# Editing a nanobody against human ELP6

The target was human Elongator complex protein 6 (ELP6): MFVELNNLLNTTPDRAEQGKLTLLCDAKTDGSFLVHHFLSFYLKANCKVCFVALIQSFSHYSIVGQKLGVSLTMARERGQLVFLEGLKSAVDVVFQAQKEPHPLQFLREANAGNLKPLFEFVREALKPVDSGEARWTYPVLLVDDLSVLLSLGMGAVAVLDFIHYCRATVCWELKGNMVVLVHDSGDAEDEENDILLNGLSHQSHLILRAEGLATGFCRDVHGQLRILWRRPSQPAVHRDQSFTYQYKIQDKSVSFFAKGMSPAVL

The starting binder was a nanobody: QVQLVESGGGLVQAGGSLRLSCAASGRTFSSYAMAWFRRAPGKEREFVAAISRSGGYTFYTDSVKGRFTISRDHAKNTVSLQMNSLRPEDTAVYYCAADTEGFYLVEPDEYDYWGQGTRVTVSA

Backbone model:
């Protein structure tokens, strides 16, 4: 996890709020460092984590996780991390007979548009244990990324319904947290992307938006992060608050600077 | 650079209807989320309705939901607010606003561009 991001969010693994949906989005840049941050954060918080990885491999996240001080291999072996690997599962789904239910069965033409099996997988992965003692602090769902579902021909409404069911189960019933990534295509003609981003924004308590710099060469600044705090249950009572920082990604850390200040100036 | 000009305000009896229009100038209209705000006498600006840059997502404050409809026309570079079943408490100056991020936002200080406003008066 990135300590400087925790400072901006005024949180630590021991003090994280529960029952929240966090939207991660990026425009003209790669915001995946935010996914790695929250994955390591919640593993260090001793949470039960269900991670739906629709593009990248387990090995990819494991390599980055090690740099951030977590072993994804050990977390999975001890039952803390349930990892769904979309790329590997896509191969399995394509080459096997359609006789067994699968969380990613929407990849089969006969099941296109049906995200209920994926929701059932998430619910089963995060359900409470009947032993009477909580082994994990709370459940967490991470999804990297929902834009892949749109690319596979899902409608934005179907994806929003899936997230609503997950939020009702993970956030409301189980008092856990959710973190989802959506890429902003930046294309006004991309109506499904626009509906998904705005629909998720409406349900979110926190939005982290990573943006690429417009022009010029700046080796000391890699992008801009906007942090938007929301109260979706009481919008008329609570004001949304927005803060903007520039950032630089390093091998094991991310540095943040107030808008209008850069490492070259300070 | 965007200039916003509202029109369609006026005096109407309670239960009546008005249609507000916001004409936008500039090449980047399709890149902006658009919103309507209003300022009642003695009050601060409050959010009324928003429409996403594609027009695919709309959001309304609770007091106008079901009565007001926001829409946009990319060919004409306009945003409209159809206001039905008007009430005296809808009396305000109505402002059009534009945001470059494409999210709907409810806070006035998050919007980059503003029109001058159009007055709506609803008599009892």
């Amino acid at each position: 996890m990135f300590v400087e991001l925790n400072n901006l969010l005024n949180t630590t693994p021991d003090r994280a709020e529960q029952g929240k949906l966090t939207l991660l989005c990026d425009a003209k840049t790669d915001g995946s460092f935010l996914v790695h941050h929250f994955l390591s954060f919640y593993l260090k918080a001793n949470c039960k984590v269900c991670f739906v990885a629709l593009i990248q491999s387990f090995s990819h996240y494991s390599i980055v996780g090690q740099k951030l001080g977590v072993s994804l291999t050990m977390a999975r072996e001890r039952g803390q991390l349930v990892f769904l690997e979309g790329l590997k599962s896509a191969v399995d789904v394509v080459f096997q007979a359609q006789k067994e239910p699968h969380p990613l069965q929407f990849l089969r033409e006969a099941n296109a548009g049906n995200l209920k099996p994926l929701f059932e997988f998430v619910r089963e992965a995060l359900k409470p244990v009947d032993s009477g003692e909580a082994r994990w602090t709370y459940p967490v769902l991470l999804v990297d990324d929902l834009s892949v579902l749109l690319s596979l021909g899902m409608g934005a409404v179907a994806v929003l319904d899936f997230i609503h069911y997950c939020r009702a189960t993970v956030c409301w019933e189980l008092k856990g947290n959710m973190v989802v990534l959506v890429h902003d295509s930046g294309d006004a003609e991309d109506e499904e992307n626009d509906i998904l981003l705005n629909g998720l924004s409406h349900q979110s308590h926190l939005i982290l938006r990573a943006e690429g710099l417009a022009t010029g060469f700046c080796r000391d600044v890699h992008g801009q992060l906007r942090i938007l705090w929301r109260r979706p249950s009481q919008p008329a009572v609570h004001r949304d608050q927005s803060f903007t920082y520039q950032y630089k990604i390093q091998d094991k850390s991310v540095s943040f600077f107030a808008k209008g200040m850069s490492p070259a100036v300070l | 650079q965007v200039q916003l000009v509202e029109s369609g305000g006026g005096l109407v009896q309670a239960g009546g209807s008005l249609r507000l229009s916001c004409a936008a100038s500039g090449r980047t209209f399709s890149s902006y989320a658009m919103a309507w705000f209003r300022r009642a006498p003695g009050k601060e600006r409050e959010f009324v309705a928003a429409i996403s840059r594609s027009g695919g997502y709309t959001f309304y404050t609770d007091s106008v939901k079901g009565r007001f409809t926001i829409s946009r026309d990319h060919a004409k570079n306009t945003v409209s607010l159809q206001m039905n079943s008007l009430r005296p408490e809808d009396t305000a100056v109505y402002y059009c606003a534009a945001d470059t991020e494409g999210f709907y936002l409810v806070e006035p200080d998050e919007y980059d561009y503003w029109g001058q406003g159009t007055r709506v008066t609803v008599s009892a």

Residues are numbered sequentially along each chain, not by an antibody scheme. All structures and effects on binding were computed, and none was tested experimentally.

The site combined a helix, neighboring strands and loops. The binder's second complementarity-determining region (CDR2) lay along the helix, around target D194, N198 and H202. CDR3 reached target L197 and I207 and the charged R226, R230 and D240. Each variant was made from the best design so far, called the current lead.

## 1. Positions 56, 101 and 106

The edits were G to E at position 56, E to S at position 101 and V to I at position 106. Binder G56 had grazed target E191, D194 and I195, and V106 had grazed target D240. Binder E101 had formed a salt bridge with target R226 near the like-charged E211.

This form was predicted to grip ELP6 less tightly and was dropped. Its pose was uncertain, but the acidic helix may have repelled binder E56.

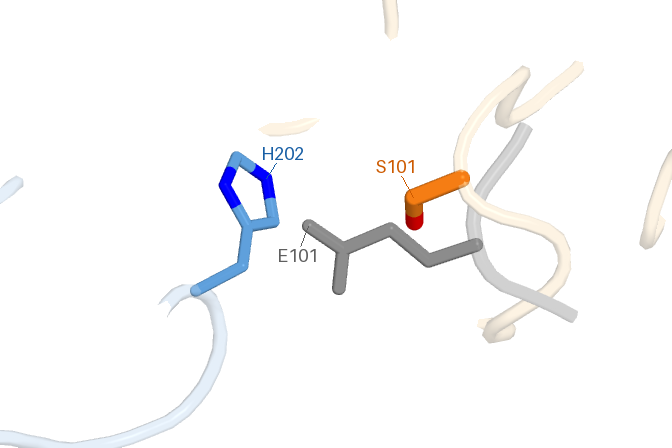
E to S at position 101 near target H202, with the old binder overlaid on the new pose (old side chain gray, new orange, target blue). Each close-up shows one of several predicted models, with close polar atoms joined by dashes; the text follows the consensus of the predictions, so the two can differ.

## 2. Positions 30, 33, 101, 103 and 106

This variant combined S to R at position 30, A to V at 33, E to S at 101, F to Y at 103 and V to T at 106. Binder F103 had rested against target C25, L197 and I207. Binder S30 had brushed target A188, while A33 had no stable contact.

Of the two designs, the current lead was the better predicted binder and stayed. No reliable pose emerged to separate the edits' effects.

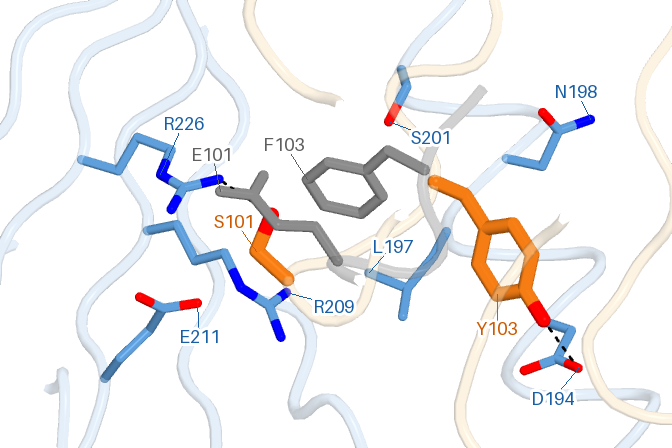
F to Y at position 103 and E to S at 101, with target L197, R209 and R226.

## 3. Positions 56 and 101

G to D at position 56, beside the target helix, accompanied E to S at 101, the partner of target R226.

Predicted recognition was poorer, and the variant was discarded. Its placement was unresolved, though an acid near target E191 and D194 was again a plausible cause.

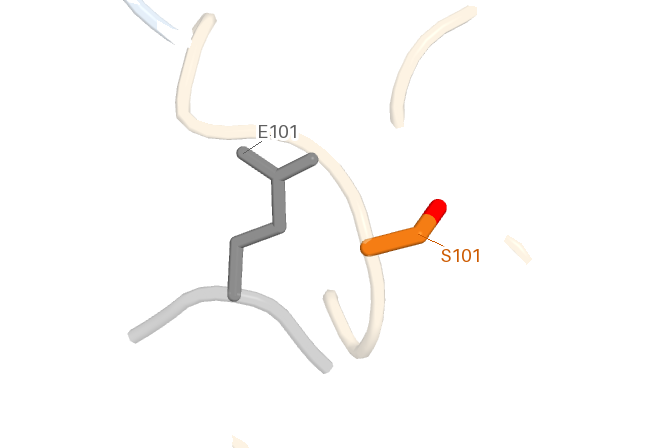
E to S at position 101, with the old binder overlaid on the new pose and no target residue in range.

## 4. Positions 57, 101 and 106

The edits were Y to S at position 57, E to S at 101 and V to Y at 106. Binder Y57 had lain against target N198 and G199.

This form was expected to grip about as tightly, so the current lead stayed. Without a dependable pose, neutral edits could not be distinguished from opposing ones.

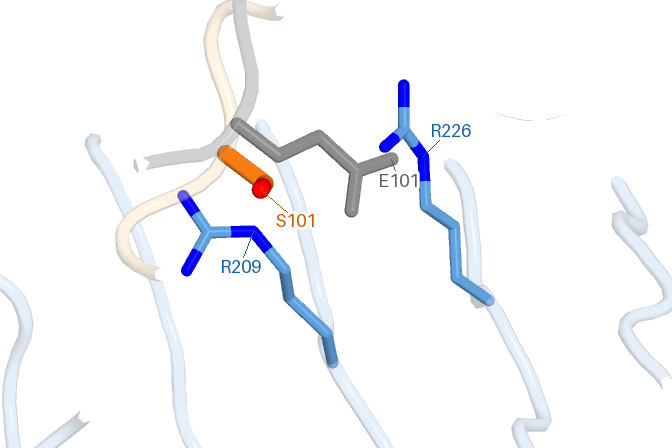
E to S at position 101, with target R209 and R226.

## 5. Positions 65 and 106

K to E at position 65 altered a framework residue without lasting target contact, and V to T at 106 altered one skimming target D240.

The current lead remained the better predicted binder. The variant could not be placed reliably, leaving the loss unexplained.

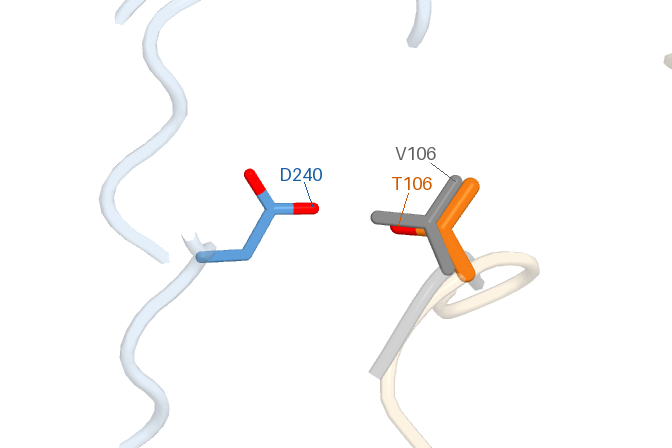
V to T at position 106, with target D240.

## 6. Positions 31, 65, 101 and 105

The edits were S to Y at position 31, K to E at 65, E to S at 101 and L to M at 105. Binder S31 and K65 had lacked stable contacts, E101 had paired with target R226, and L105 had brushed target L228.

Predicted recognition was better, and this became the current lead. Binder Y31 grazed target G186, S101 grazed target R209 and R226, and M105 grazed target L228 and R230. Binder Y104 gained a backbone hydrogen bond to target R230, while E110 lost its salt bridge to target R226. The new bond, or less repulsion from target E211, may have helped, but no edit was isolated.

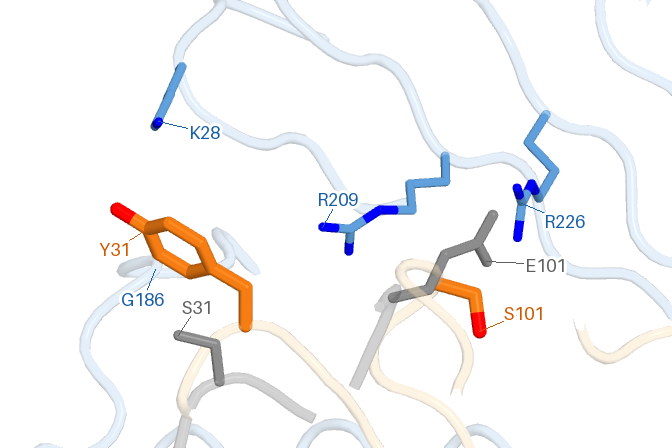
E to S at position 101 and S to Y at 31, with target K28, G186, R209 and R226.

## 7. Positions 52, 56, 57 and 105

This variant carried S to K at position 52, G to H at 56, Y to S at 57 and M to Q at 105. Binder S52 had hydrogen-bonded to target D194, with G56 and Y57 along the same helix and M105 near target L228.

This form was predicted to grip far less tightly and was dropped. No trustworthy pose resulted, but larger residues at 52 and 56 may have crowded the helix.

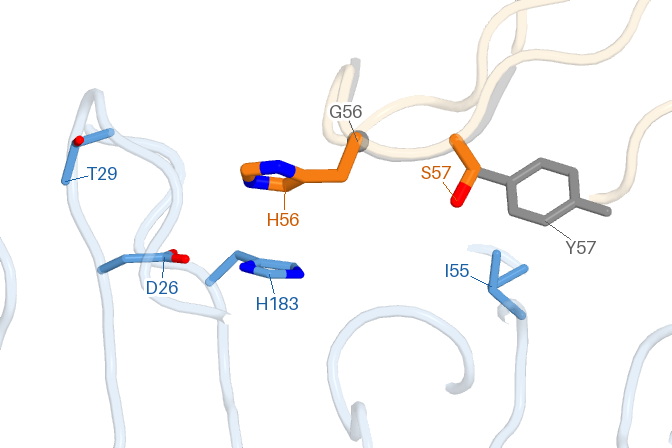
G to H at position 56 and Y to S at 57, with the old binder overlaid on the new pose near target D26, T29, I55 and H183.

## 8. Positions 33, 100, 106 and 107

The edits were A to V at position 33, T to Y at 100, V to T at 106 and E to S at 107. Binder T100 and V106 had skimmed target R226 and D240 respectively, and E107 had leaned on target R239 and D240.

The variant was the better predicted binder and became the current lead. Binder T106 hydrogen-bonded to target D240 through backbone and side chain, and S107 kept its predecessor's packing without the negative charge. Both plausibly suited the aspartate, though neither was isolated. Binder E44 and E110 gained salt bridges to target R239 and R226, while binder V33 and Y100 made little or no contact.

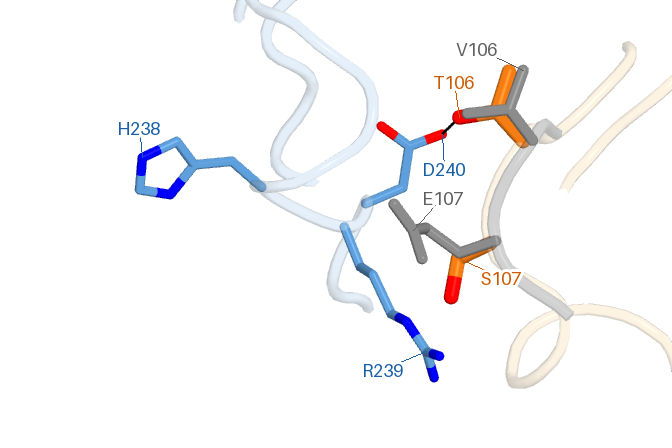
E to S at position 107 and V to T at 106, with target H238, R239 and D240.

## 9. Position 106

T to K at position 106 replaced the residue hydrogen-bonded to target D240.

Predicted recognition was far poorer, so threonine stayed. The pose was uncertain, but a long lysine probably could not reproduce threonine's close-range bonds, despite its complementary charge.

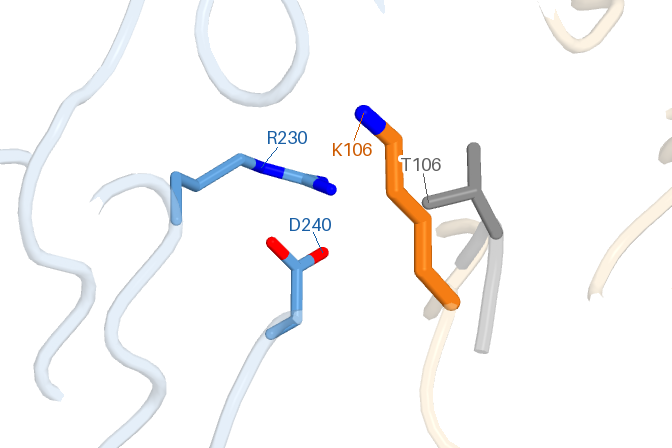
T to K at position 106, with target R230 and D240.

## 10. Position 110

E to D at position 110 shortened an acid that had paired with target R226 and hydrogen-bonded to target S242.

This form was modeled to grip about as tightly and was not adopted. Binder D110 still bonded to target S242 but lost the salt bridge and sat near target D240. Either the bridge mattered little or new packing on target V265 and L266 compensated.

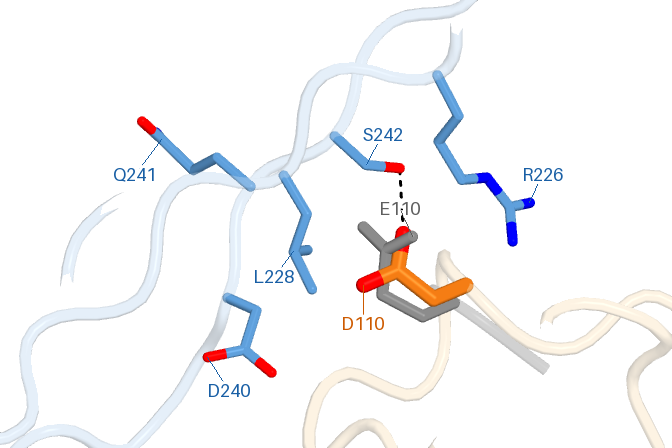
E to D at position 110, with target R226, D240 and S242.

## 11. Positions 31, 103 and 110

The edits were Y to R at position 31, F to Y at 103 and E to D at 110. Binder Y31 had grazed target G186, F103 had nestled among target N198, S201, I207, R209 and L228, and E110 had held target R226 and S242.

The variant was narrowly the better predicted binder and became the current lead. Binder Y103 packed similarly, exchanging target N198 for L197, while D110 still bonded to target S242 and R31 approached the like-charged target K28. Tyrosine may suit this partly polar patch, but its contribution was not isolated.

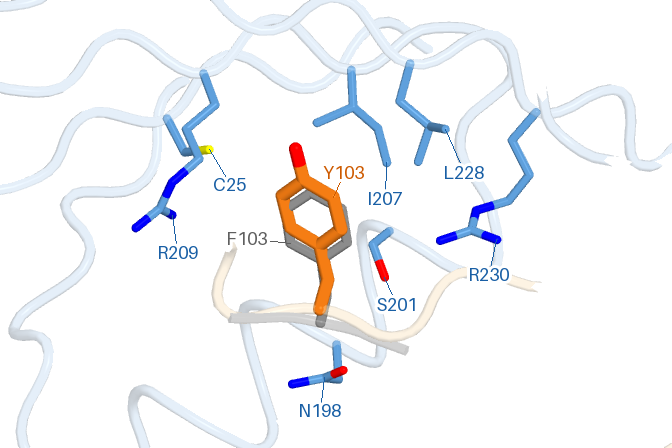
F to Y at position 103, with target S201, I207, R209 and L228.

## 12. Position 59

F to H at position 59 changed a ring that had rested on target H202.

Predicted recognition was better, and the edit was kept. Binder H59 touched target H202 only lightly, so contacts did not explain the gain. A smaller, more polar ring may have been easier to accommodate.

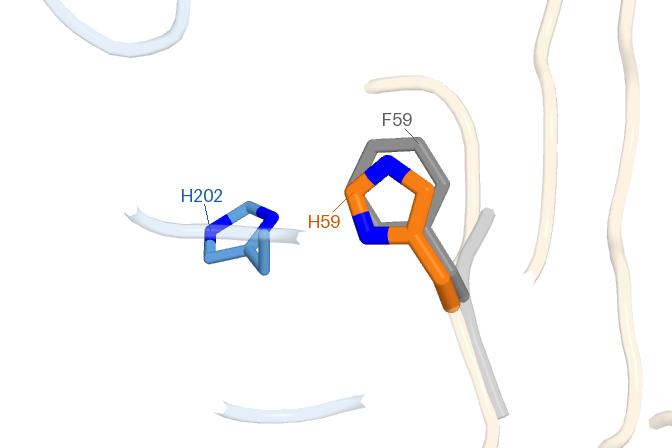
F to H at position 59, with target H202.

## 13. Positions 27, 30 and 110

The edits were R to F at position 27, S to R at 30 and D to E at 110. Binder R27 had lacked stable contacts, S30 had brushed target A188, and D110 had bonded to target S242.

This form was predicted to grip slightly less tightly and was set aside. Binder F27 found no partner, R30 packed against target A188, and E110 regained the salt bridge to target R226. These contacts did not explain the decline.

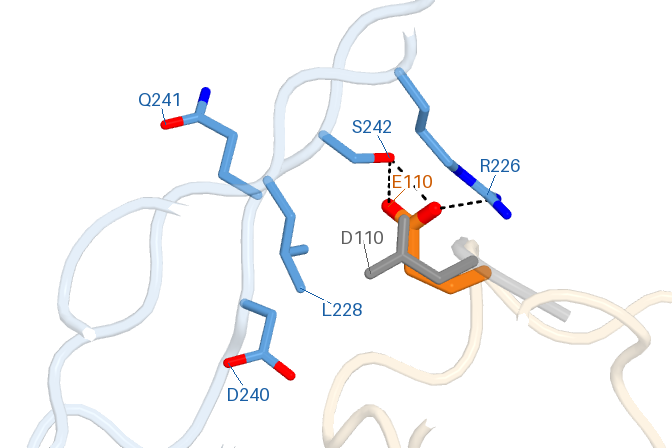
D to E at position 110, with target R226, D240 and S242.

## 14. Position 100

Y to T at position 100 restored the starting residue where tyrosine had skimmed target R209.

The variant was the better predicted binder and became the current lead. Threonine made the same light contact, leaving the reason unclear. The tyrosine in variant 8 may simply have been carried along by helpful companions.

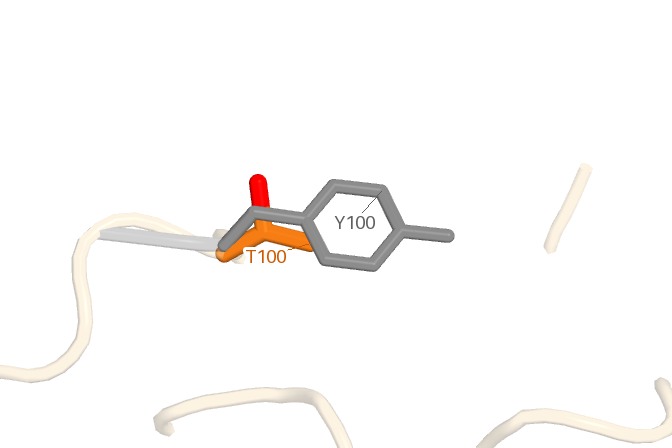
Y to T at position 100, with no target residue close enough to draw.

## 15. Position 53

R to Y at position 53 replaced an arginine that had formed salt bridges with target D184 and D194, near target R209.

Predicted recognition was far poorer, so arginine stayed. No reliable pose emerged, but a neutral ring presumably could not replace the charge pairing.

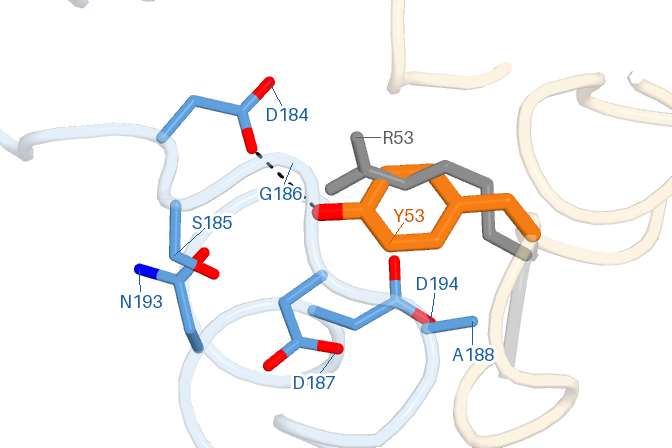
R to Y at position 53, with target D184, A188 and D194.

## 16. Positions 57 and 100

Y to L at position 57 accompanied T to Q at 100. Binder Y57 had covered target N198 and G199, and T100 had grazed target R209.

This form was predicted to grip far less tightly and was dropped. Binder L57 lay against target I195 and N198, and Q100 made a backbone hydrogen bond to target R209. Binder S54 lost its packing on target E191 and its backbone bond to target D194. CDR2 may have been unseated, though either edit could have been responsible.

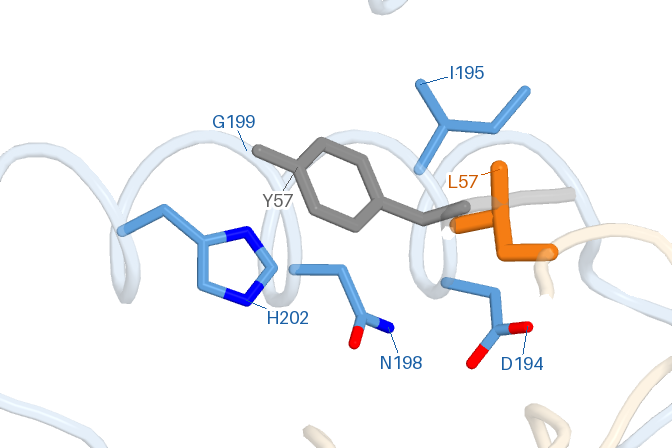
Y to L at position 57, with target I195, N198 and G199.

## 17. Positions 27, 30 and 110

R to F at position 27, S to R at 30 and D to E at 110 recurred, now alongside binder T100. The old contacts resembled those preceding variant 13, with binder D110 also near target D240.

The current lead was slightly the better predicted binder and stayed. Binder R30 gained a salt bridge to target E189, and E110 engaged target S242 more extensively, so contacts again did not explain the result.

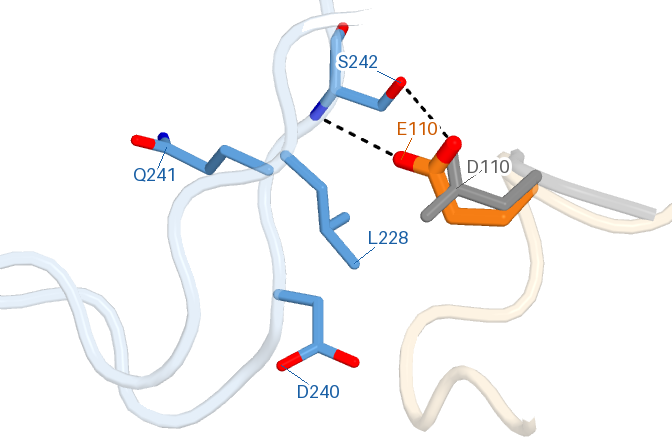
D to E at position 110, with target L228, D240 and S242.

## What the predictions favor

Variant 14 was the overall best, predicted to bind far better than the start: QVQLVESGGGLVQAGGSLRLSCAASGRTFSRYVMAWFRRAPGKEREFVAAISRSGGYTHYTDSVEGRFTISRDHAKNTVSLQMNSLRPEDTAVYYCAADTSGYYMTSPDDYDYWGQGTRVTVSA

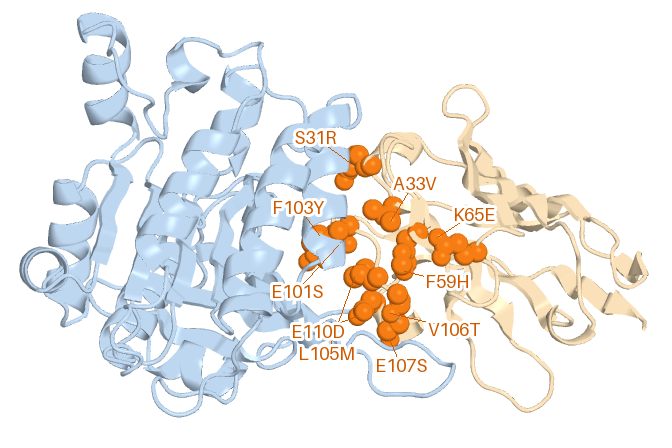
The final complex, with the target pale blue, the binder pale orange and side chains differing from the start as orange spheres.

In CDR2, the predictions favor arginine at 53 to pair with target D184 and D194, and histidine over phenylalanine at 59. The best design also kept serines at 52 and 54, bonded to target D194, and tyrosine at 57 against the helix.

In CDR3, they favor an aromatic ring at 103 against target L197, I207 and L228, and small polar residues at 100, 101 and 106, notably threonine at 106 to bond with target D240. Either acid at 110 reached target S242. Binder D99 paired with target R226 and binder Y104 engaged target H202 and R230, although neither was varied.

The predictions disfavor tyrosine at 53 or 100 and lysine at 106. Evidence from combined edits also argues against replacing binder G56. An added salt bridge alone is poor grounds for expecting tighter binding to this target.